Substitutions in an antibody Fv against a Pseudomonas LysR family regulator

The surface covered by the binder was a mostly helical patch on a LysR family transcriptional regulator from Pseudomonas. Its centre was a serine-rich helix, flanked by a short loop, part of another helix and some strand residues. All structures and binding effects described here were computed, and none was measured.

Target sequence: MKAPNATLDQWRTLYAVIEHGSLEKAADALYRSQSAVSYTLSRLQSQLGVSLLRKSGRRTVLTEAGWPCCPTRTS

Starting Fv sequence: VH: EVQLVQSGAEVKKPGESLKISCKGSGYEFDDYSIGWVRQMPGKGLEWMGIIFGVLGETRYSPSFQGQVTISADKSISTAYLQWSSLKASDTAMYYCARIDNDSEAYDFWGQGTLVTVSS VL: DIVMTQSPDSLAVSLGERATINCKSSQSVFYSNNQKNRLAWYQQKPGQPPKLLIYWASTRASGVPDRFSGSGSGTDFTLTISSLQAEDVAVYYCQQSLGKPHTFGQGTKVEIK

The predicted pose of the binder on its target:
């Protein structure tokens, strides 16, 4: 459980990036700037001490470290 | 205190490669995007592109797509702008600037790097 | 690309008088999600990098004197210097950041008359 260290907004942002495959598309879906999405995820990764995202071709996907944290990773 | 310190002036010949740097300090470098701006002698500001912190994603102005590469090394809090083959028309002042996450205003600027490309 | 057009290209104003610079965008730069215009103003003095003056069209950046104010919405924006000082001689640029590229206006040179 990581509730004290990560906010619902941070996890929602991560899920949007995985769902849409890019920070830009996630930002559009969340009605936020891409810079704000990048910041939110940088803070989440810093709090957890791991990188959660990587590029796979044109898509942004979970790293191995991110896999257990995101039950909807396949969406 | 937030600072962006750019590498020193360059004098180059056409066809040469070049990589200039922009080192950030006084803040969490990965938390902020960095924009690159060109200013040709006696001319206005031109947006070249942006690099985002979390994945190093980039977007370029159509005018600069394929002409330059923007990159970063987060381990040393440094962004880069590079050319594989300089042209005389690349003679200009080049600025990096930090981009505020909420407003996307360019709130802190490097001192600039003058690049002169001539035979 | 969202085109930013400033007017005038240059102006000369007597010390202590009002200077007014206009900026028009080819598309609205209003972001409905947070009800803010993604519009900034910068000052560039000779030999110096640009300095942020105004963001969100009307919010002064930290340390910027009260004589600088921004107004406008959508496509039409104004930077006003209410009482021009000698140190305000510079080129002023507007910039939008709603769309990429984050385009700048062509600049307005302000001089002492």
């Amino acid at each position: 459980m990581k509730a004290p260290n990560a906010t619902l907004d941070q996890w929602r942002t991560l899920y949007a990036v995985i769902e849409h495959g890019s920070l830009e598309k996630a930002a559009d879906a969340l009605y936020r700037s891409q810079s704000a999405v990048s910041y939110t995820l940088s803070r989440l990764q810093s709090q957890l001490g791991v990188s959660l995202l990587r590029k796979s071709g044109r898509r942004t996907v979970l790293t191995e470290a991110g896999w257990p944290c995101c039950p909807t990773r396949t969406s | 205190e937030v600072q962006l310190v750019q590498s020193g002036a360059e004098v180059k010949k056409p066809g040469e490669s070049l990589k200039i740097s922009c080192k950030g300090s006084g803040y969490e470098f990965d938390d902020y995007s960095i924009g690159w701006v060109r200013q040709m002698p006696g001319k206005g500001l031109e947006w070249m592109g942006i690099i985002f912190g979390v994945l190093g994603e980039t977007r370029y102005s159509p005018s600069f797509q394929g002409q330059v590469t923007i990159s970063a090394d987060k381990s040393i809090s440094t962004a880069y702008l590079q050319w594989s083959s300089l042209k005389a028309s690349d003679t200009a002042m080049y600025y990096c600037a930090r981009i505020d996450n909420d407003s996307e205003a360019y709130d802190f600027w490097g001192q600039g790097t003058l690049v002169t490309v001539s035979s | 690309d969202i085109v930013m057009t400033q007017s005038p290209d240059s102006l000369a104003v007597s010390l202590g008088e009002r200077a007014t610079i206009n900026c028009k965008s080819s598309q609205s730069v209003f972001y409905s999600n947070n009800q803010k215009n993604r519009l900034a103003w910068y000052q560039q003095k000779p030999g110096q990098p640009p300095k942020l003056l105004i963001y969100w069209a009307s919010t002064r950046a930290s340390g910027v004197p009260d004589r600088f104010s921004g107004s406008g919405s959508g496509t039409d924006f104004t930077l006003t210097i209410s009482s021009l000082q000698a140190e305000d001689v510079a080129v002023y640029y507007c910039q939008q950041s709603l769309g990429k590229p984050h385009t700048f206006g062509q600049g307005t040179k302000v001089e002492i008359k």

Binder residues carry the prefix H: for the heavy chain or L: for the light chain, and target residues have no prefix. Numbering is sequential along each chain and does not follow an antibody scheme.

In the starting model, CDR-H1 lay along the central helix at S35, Y39, S42 and R43. CDR-H2 covered Q34, S38 and the leucines L23, L41 and L53, and formed salt bridges with E24 and K55. CDR-H3 met S33, S35 and Y39, while CDR-L1 reached the loop residues Y31 and R32. Each variant was compared with the parent sequence, meaning the best design up to that point.

1. The substitutions H:D31T, H:V54N and H:N101G were together predicted to weaken binding severely. In the parent, H:D31 lay against Y39, hydrogen-bonded to S42 and formed a salt bridge with R43. H:V54 nestled against L23, S38 and L41, and H:N101 touched S35 and Y39. The variant could not be placed reliably on the target, so its contacts were unknown. Losing a charge, putting an amide among leucines and loosening CDR-H3 with glycine could each have contributed.

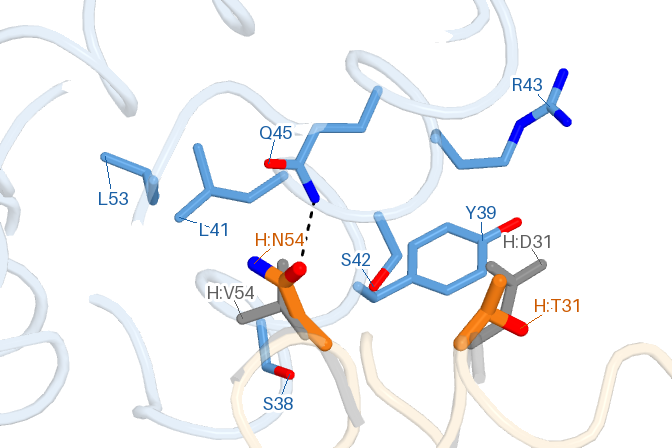
H:V54N and H:D31T are shown near target residues S38, Y39, L41, S42 and R43, with old side chains gray, new ones orange and target residues blue. Each close-up shows one of several predicted models, with close polar atoms joined by dashes; the text goes by what most predictions agree on, which may be fewer bonds.

2. L:N33M, in CDR-L1, was predicted to be neutral. The asparagine had rested against target Y31 and hydrogen-bonded to its backbone. Methionine kept the packing but could not make that bond, which suggested that the bond mattered little or that nonpolar contact made up for it. The parent sequence was retained.

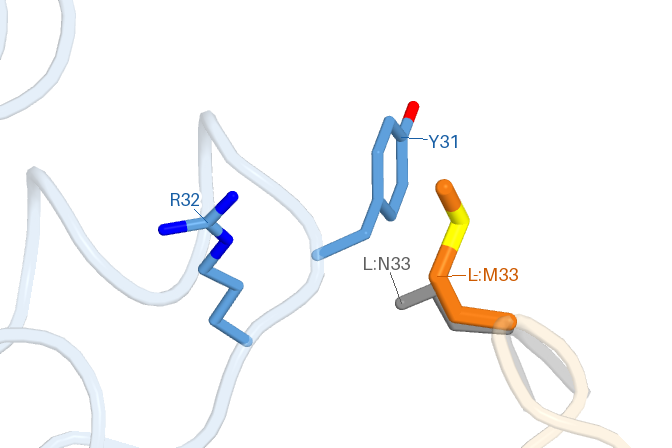
L:N33M is shown beside target residues Y31 and R32.

3. Combining H:V54K, L:Y31R and L:N33Q was predicted to be highly damaging, and no dependable binding geometry emerged. Lysine brought a charge to the position that had faced L23 and L41. Arginine replaced L:Y31, which had lain against target Y31 and R32 and hydrogen-bonded to their backbone, so it may have been repelled by R32. Both seemed likelier causes than the mild change at L:N33, although none was tested alone.

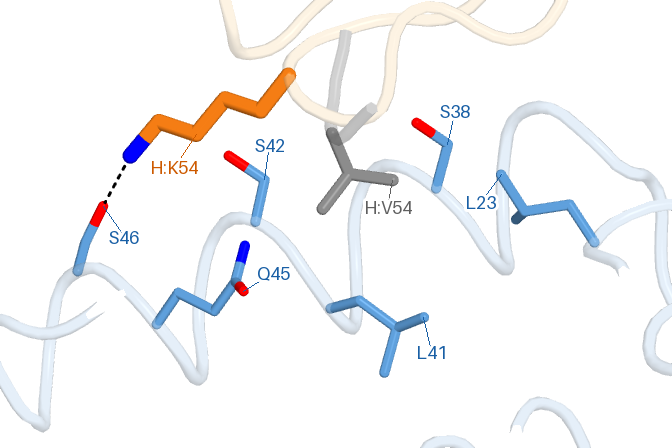
H:V54K is shown with target residues L23, S38, L41, S42 and Q45.

4. On its own, H:D31Q was predicted to diminish binding sharply. The model no longer settled on a trustworthy arrangement, but this time a single substitution was responsible. Glutamine can still form hydrogen bonds, yet it is longer than aspartate and uncharged. A short acidic side chain, able to engage S42 and R43 together, therefore appeared important here.

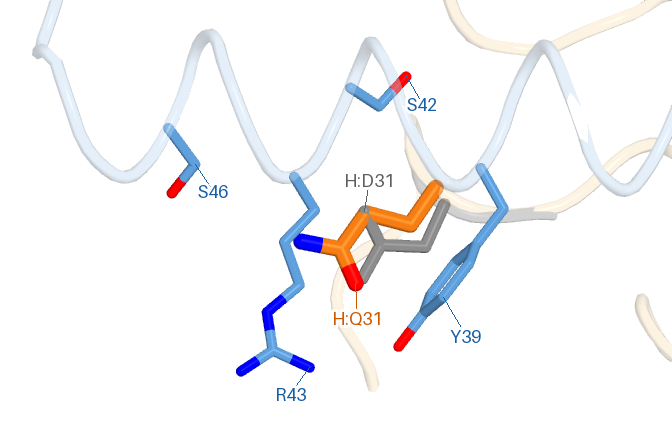
H:D31Q is shown with target residues Y39, S42, R43 and S46.

5. A variant carrying H:F52L, L:R38S and L:K100R was predicted to be strongly deleterious. The ring of H:F52 had covered Q34, S35 and S38, whereas L:R38 had only grazed S33 and L:K100 had only grazed E24 and Q34. The new complex was too uncertain to inspect. Trading a broad, flat ring for a smaller branched side chain was the most plausible cause, though the light-chain substitutions could not be excluded.

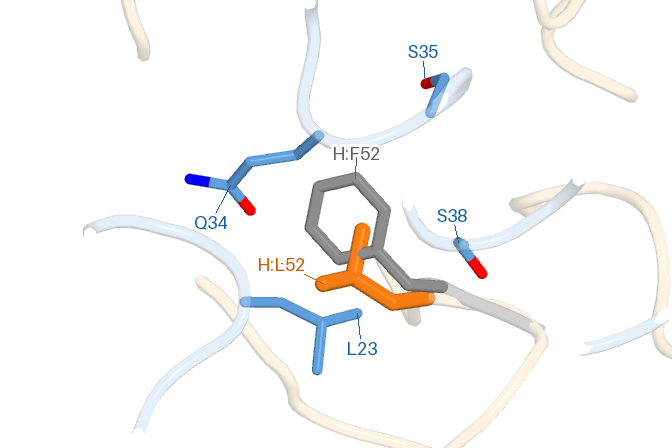
H:F52L is shown with target residues L23, Q34, S35 and S38.

6. H:G53A, H:L55K and H:E57Y, all in CDR-H2, were predicted to weaken binding greatly. In the parent, the backbone of H:G53 hydrogen-bonded to S38, H:L55 lay on L53, R54 and T60, and H:E57 engaged Q34 and K55. The variant had no reliable placement. It removed the acidic partner of K55 and added a positive charge near an already basic strand, and the methyl group of alanine may also have crowded the helix.

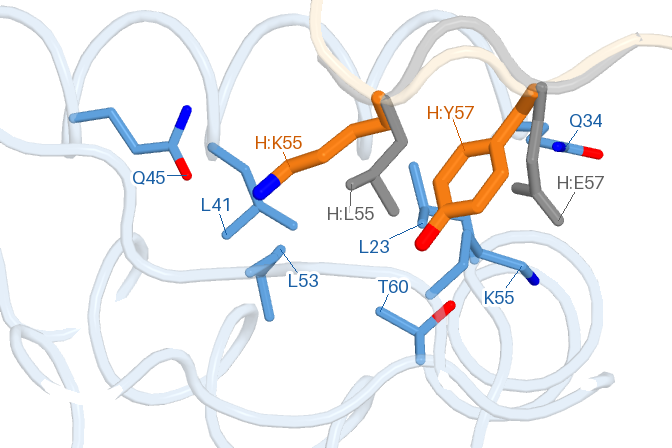
H:E57Y and H:L55K are shown, with the variant laid onto the earlier design's pose, near target residues L23, Q34, L53, K55 and T60.

7. With H:D31H, H:S33P and H:L55F, the predicted effect was very damaging, and the position of the Fv was left uncertain. Histidine gave up the negative charge facing R43, proline removed the hydroxyl that had bonded to S35, and phenylalanine added bulk against the strand. Variant 4 suggested that losing H:D31 might alone have been enough, so little could be concluded about the other substitutions.

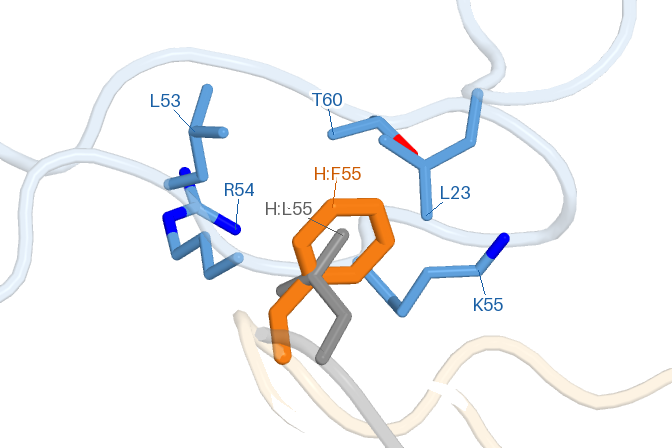
H:L55F is shown with target residues L23, L53, R54, K55 and T60.

8. H:E28I, H:F52M and L:Y31R were jointly predicted to diminish binding. H:E28 had made no lasting contact with the target, but the other substitutions removed aromatic rings from the central helix and from the Y31–R32 loop. Their loss was a reasonable explanation, although the variant yielded no credible complex in which to check it.

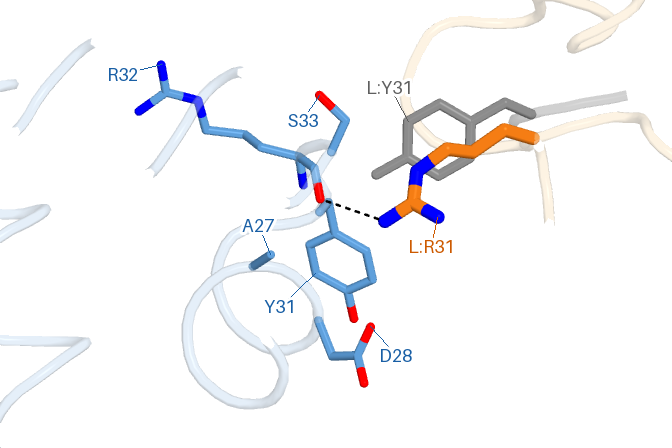
L:Y31R is shown with target residues A27, D28, Y31, R32 and S33.

9. The single substitution H:N101P, in CDR-H3, was predicted to strengthen binding. Asparagine had touched S35 and Y39 and made a backbone hydrogen bond to S33, whereas proline kept only the contact with Y39. Nearby, H:E104 gained a hydrogen bond to S33 while losing its packing against S35, and H:V54 came into contact with S42. Proline restricts the backbone and offers a nonpolar ring, so it may have steadied the loop against the tyrosine. This variant became the parent sequence.

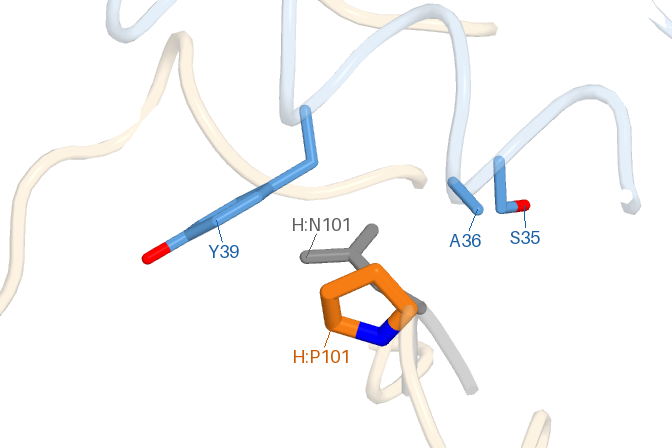
H:N101P is shown with target residues S35, A36 and Y39.

10. Introducing H:E28R, H:V54I and H:S103Y was predicted to boost binding. Where glutamate had merely brushed R43, H:R28 hydrogen-bonded to S42, despite bringing its own positive charge close to R43. H:I54 kept the contacts with L23, S38 and L41 and the backbone bond to S38, and it reached Q45 in place of S42. Position H:103 made no stable contact before or after. Elsewhere, H:P101 gained contact with A36 and L:Y31 with target Y31, while H:S33 lost its bond to S35. Fuller packing by isoleucine and the new arginine bond were both plausible contributors, and all three substitutions passed into the parent sequence.

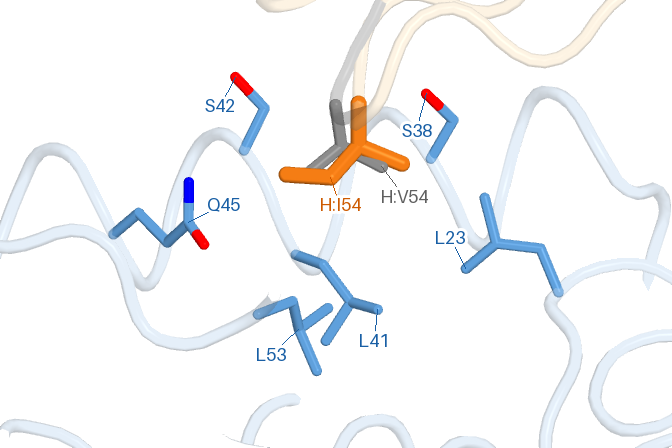
H:V54I is shown with target residues L23, S38, L41, S42 and Q45.

11. H:F52W, H:G53A and H:E104D together were predicted to be severely deleterious. Tryptophan extended the contacts at Q34 and S35 to L23 and S38, and it hydrogen-bonded to S35. However, the backbone bonds from positions H:53 and H:54 to S38 both disappeared, and H:Y32 left Y39. The shorter H:D104 scarcely reached S33, losing the bonds that glutamate had made to S33 and S35. The larger ring and its new contacts apparently could not make up for the disrupted bonding to the serines.

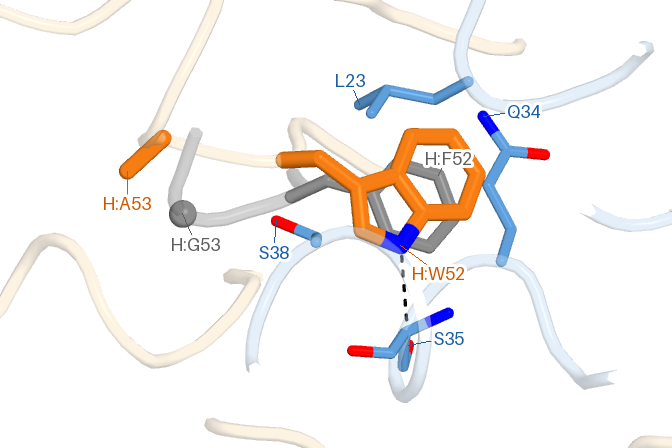
H:F52W and H:G53A are shown with target residues L23, Q34, S35 and S38.

12. H:P101D alone was predicted to weaken binding substantially. Aspartate still touched Y39 but lost the contact that proline had made with A36, a small difference for so large an effect. It probably paid a penalty for shedding water beside uncharged residues, and it also gave up the rigidity of proline. The parent sequence kept H:P101.

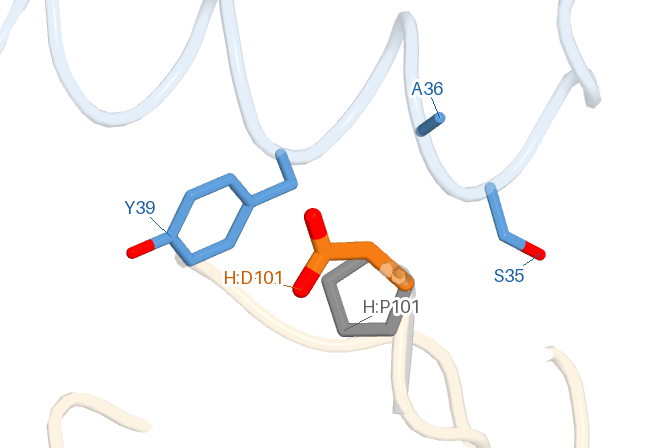
H:P101D is shown with target residues S35, A36 and Y39.

13. The combination of H:E57D, L:N33V and L:R38Y was predicted to be advantageous. In the current parent, H:E57 touched L23 and hydrogen-bonded to Q34 but no longer paired with K55. Aspartate exchanged those contacts for a salt bridge with K55. L:V33 lost the backbone bond to target Y31 and made only slight contact with it, and L:Y38 gave up the arginine's contact with S33. H:L55 also lost contact with R54, and L:Y31 lost its bond to R32. The restored salt bridge was the most visible gain, but its effect was not isolated, and all three substitutions were carried forward.

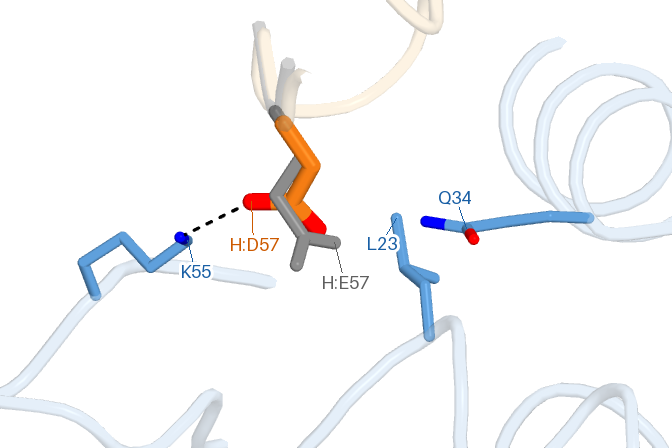
H:E57D is shown with target residues L23, Q34 and K55.

14. Making H:F52Q, H:E104Q and L:Y31S together was predicted to diminish binding drastically. H:Q52 touched L23 and Q34 and bonded to the backbone of S35, but lost the ring's packing against that serine. H:Q104 still hydrogen-bonded to S33 and S35, though without a charge or close packing on S33. L:S31 lost all steady contact with target Y31. As in variant 8, both aromatic rings were gone, and small polar side chains seemed to be poor replacements.

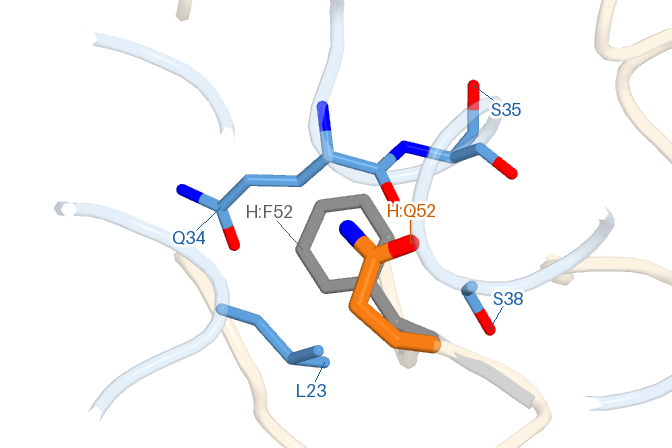
H:F52Q is shown with target residues L23, Q34, S35 and S38.

15. H:D31Y, H:L55F and H:I99L were predicted to be highly damaging as a set. Tyrosine spread over Y39, S42, R43 and S46 and hydrogen-bonded to S46. Phenylalanine added R54 to the strand contacts, and H:L99 settled against S35, which isoleucine had only skimmed. Yet the salt bridge to R43 was gone, and position H:31 and H:R28 both lost their bonds to S42, the arginine shifting to S46. In line with variant 4, broader contact did not appear to compensate for losing the aspartate.

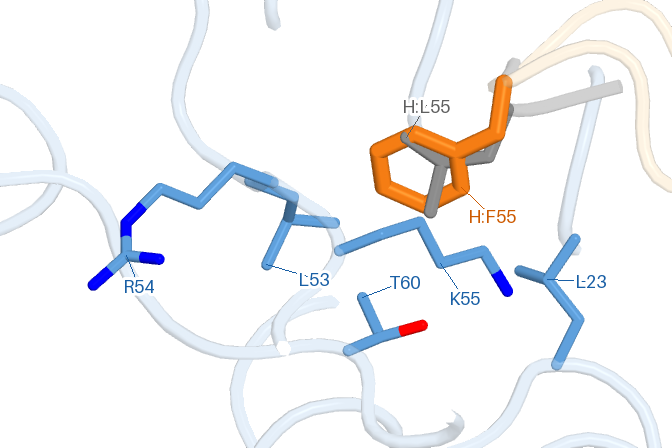
H:L55F is shown against target residues L23, L53, R54, K55 and T60.

The best design overall was variant 13, which carried H:E28R, H:V54I, H:E57D, H:N101P, H:S103Y, L:N33V and L:R38Y. It was predicted to bind far more strongly than the starting Fv, and its interface was modelled with confidence.

Final Fv sequence: VH: EVQLVQSGAEVKKPGESLKISCKGSGYRFDDYSIGWVRQMPGKGLEWMGIIFGILGDTRYSPSFQGQVTISADKSISTAYLQWSSLKASDTAMYYCARIDPDYEAYDFWGQGTLVTVSS VL: DIVMTQSPDSLAVSLGERATINCKSSQSVFYSVNQKNYLAWYQQKPGQPPKLLIYWASTRASGVPDRFSGSGSGTDFTLTISSLQAEDVAVYYCQQSLGKPHTFGQGTKVEIK

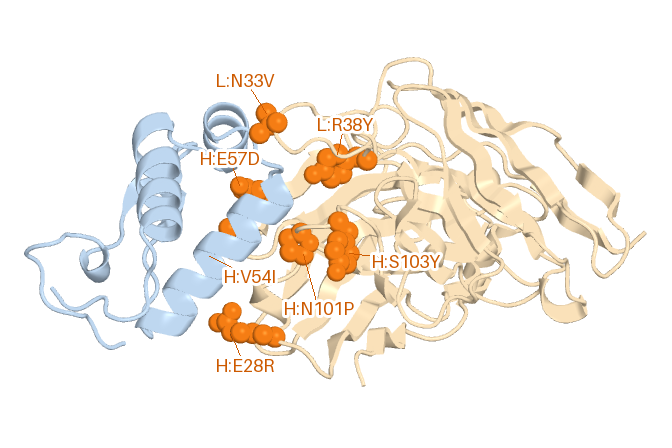
The whole final complex is shown with the target pale blue, the binder pale orange and the side chains that differ from the start as orange spheres.

The predictions favored a binder that gripped the central helix with a short acid at H:31, facing S42 and R43, and a proline at H:101, against Y39. These preferences had the firmest support because they were tested by single substitutions. The remaining evidence came largely from combined changes. It favored phenylalanine at H:52 over Q34 and S35, glycine at H:53 with its backbone bonded to S38, and branched nonpolar side chains at H:54 and H:55 against the target's leucines. Glutamate at H:104 suited S33 and S35, and tyrosine at L:31 suited target Y31.

At the edges, the favored design paired H:D57 with K55 and the untested H:R59 with E24, and bonded H:R28 to S42, while L:33 accepted nonpolar replacements. The changes to avoid, on these predictions, were removing the acid at H:31, adding one at H:101, placing polar or charged groups among the leucines, replacing the rings at H:52 and L:31, and adding bulk at the expense of the hydrogen bonds to S38 and S42.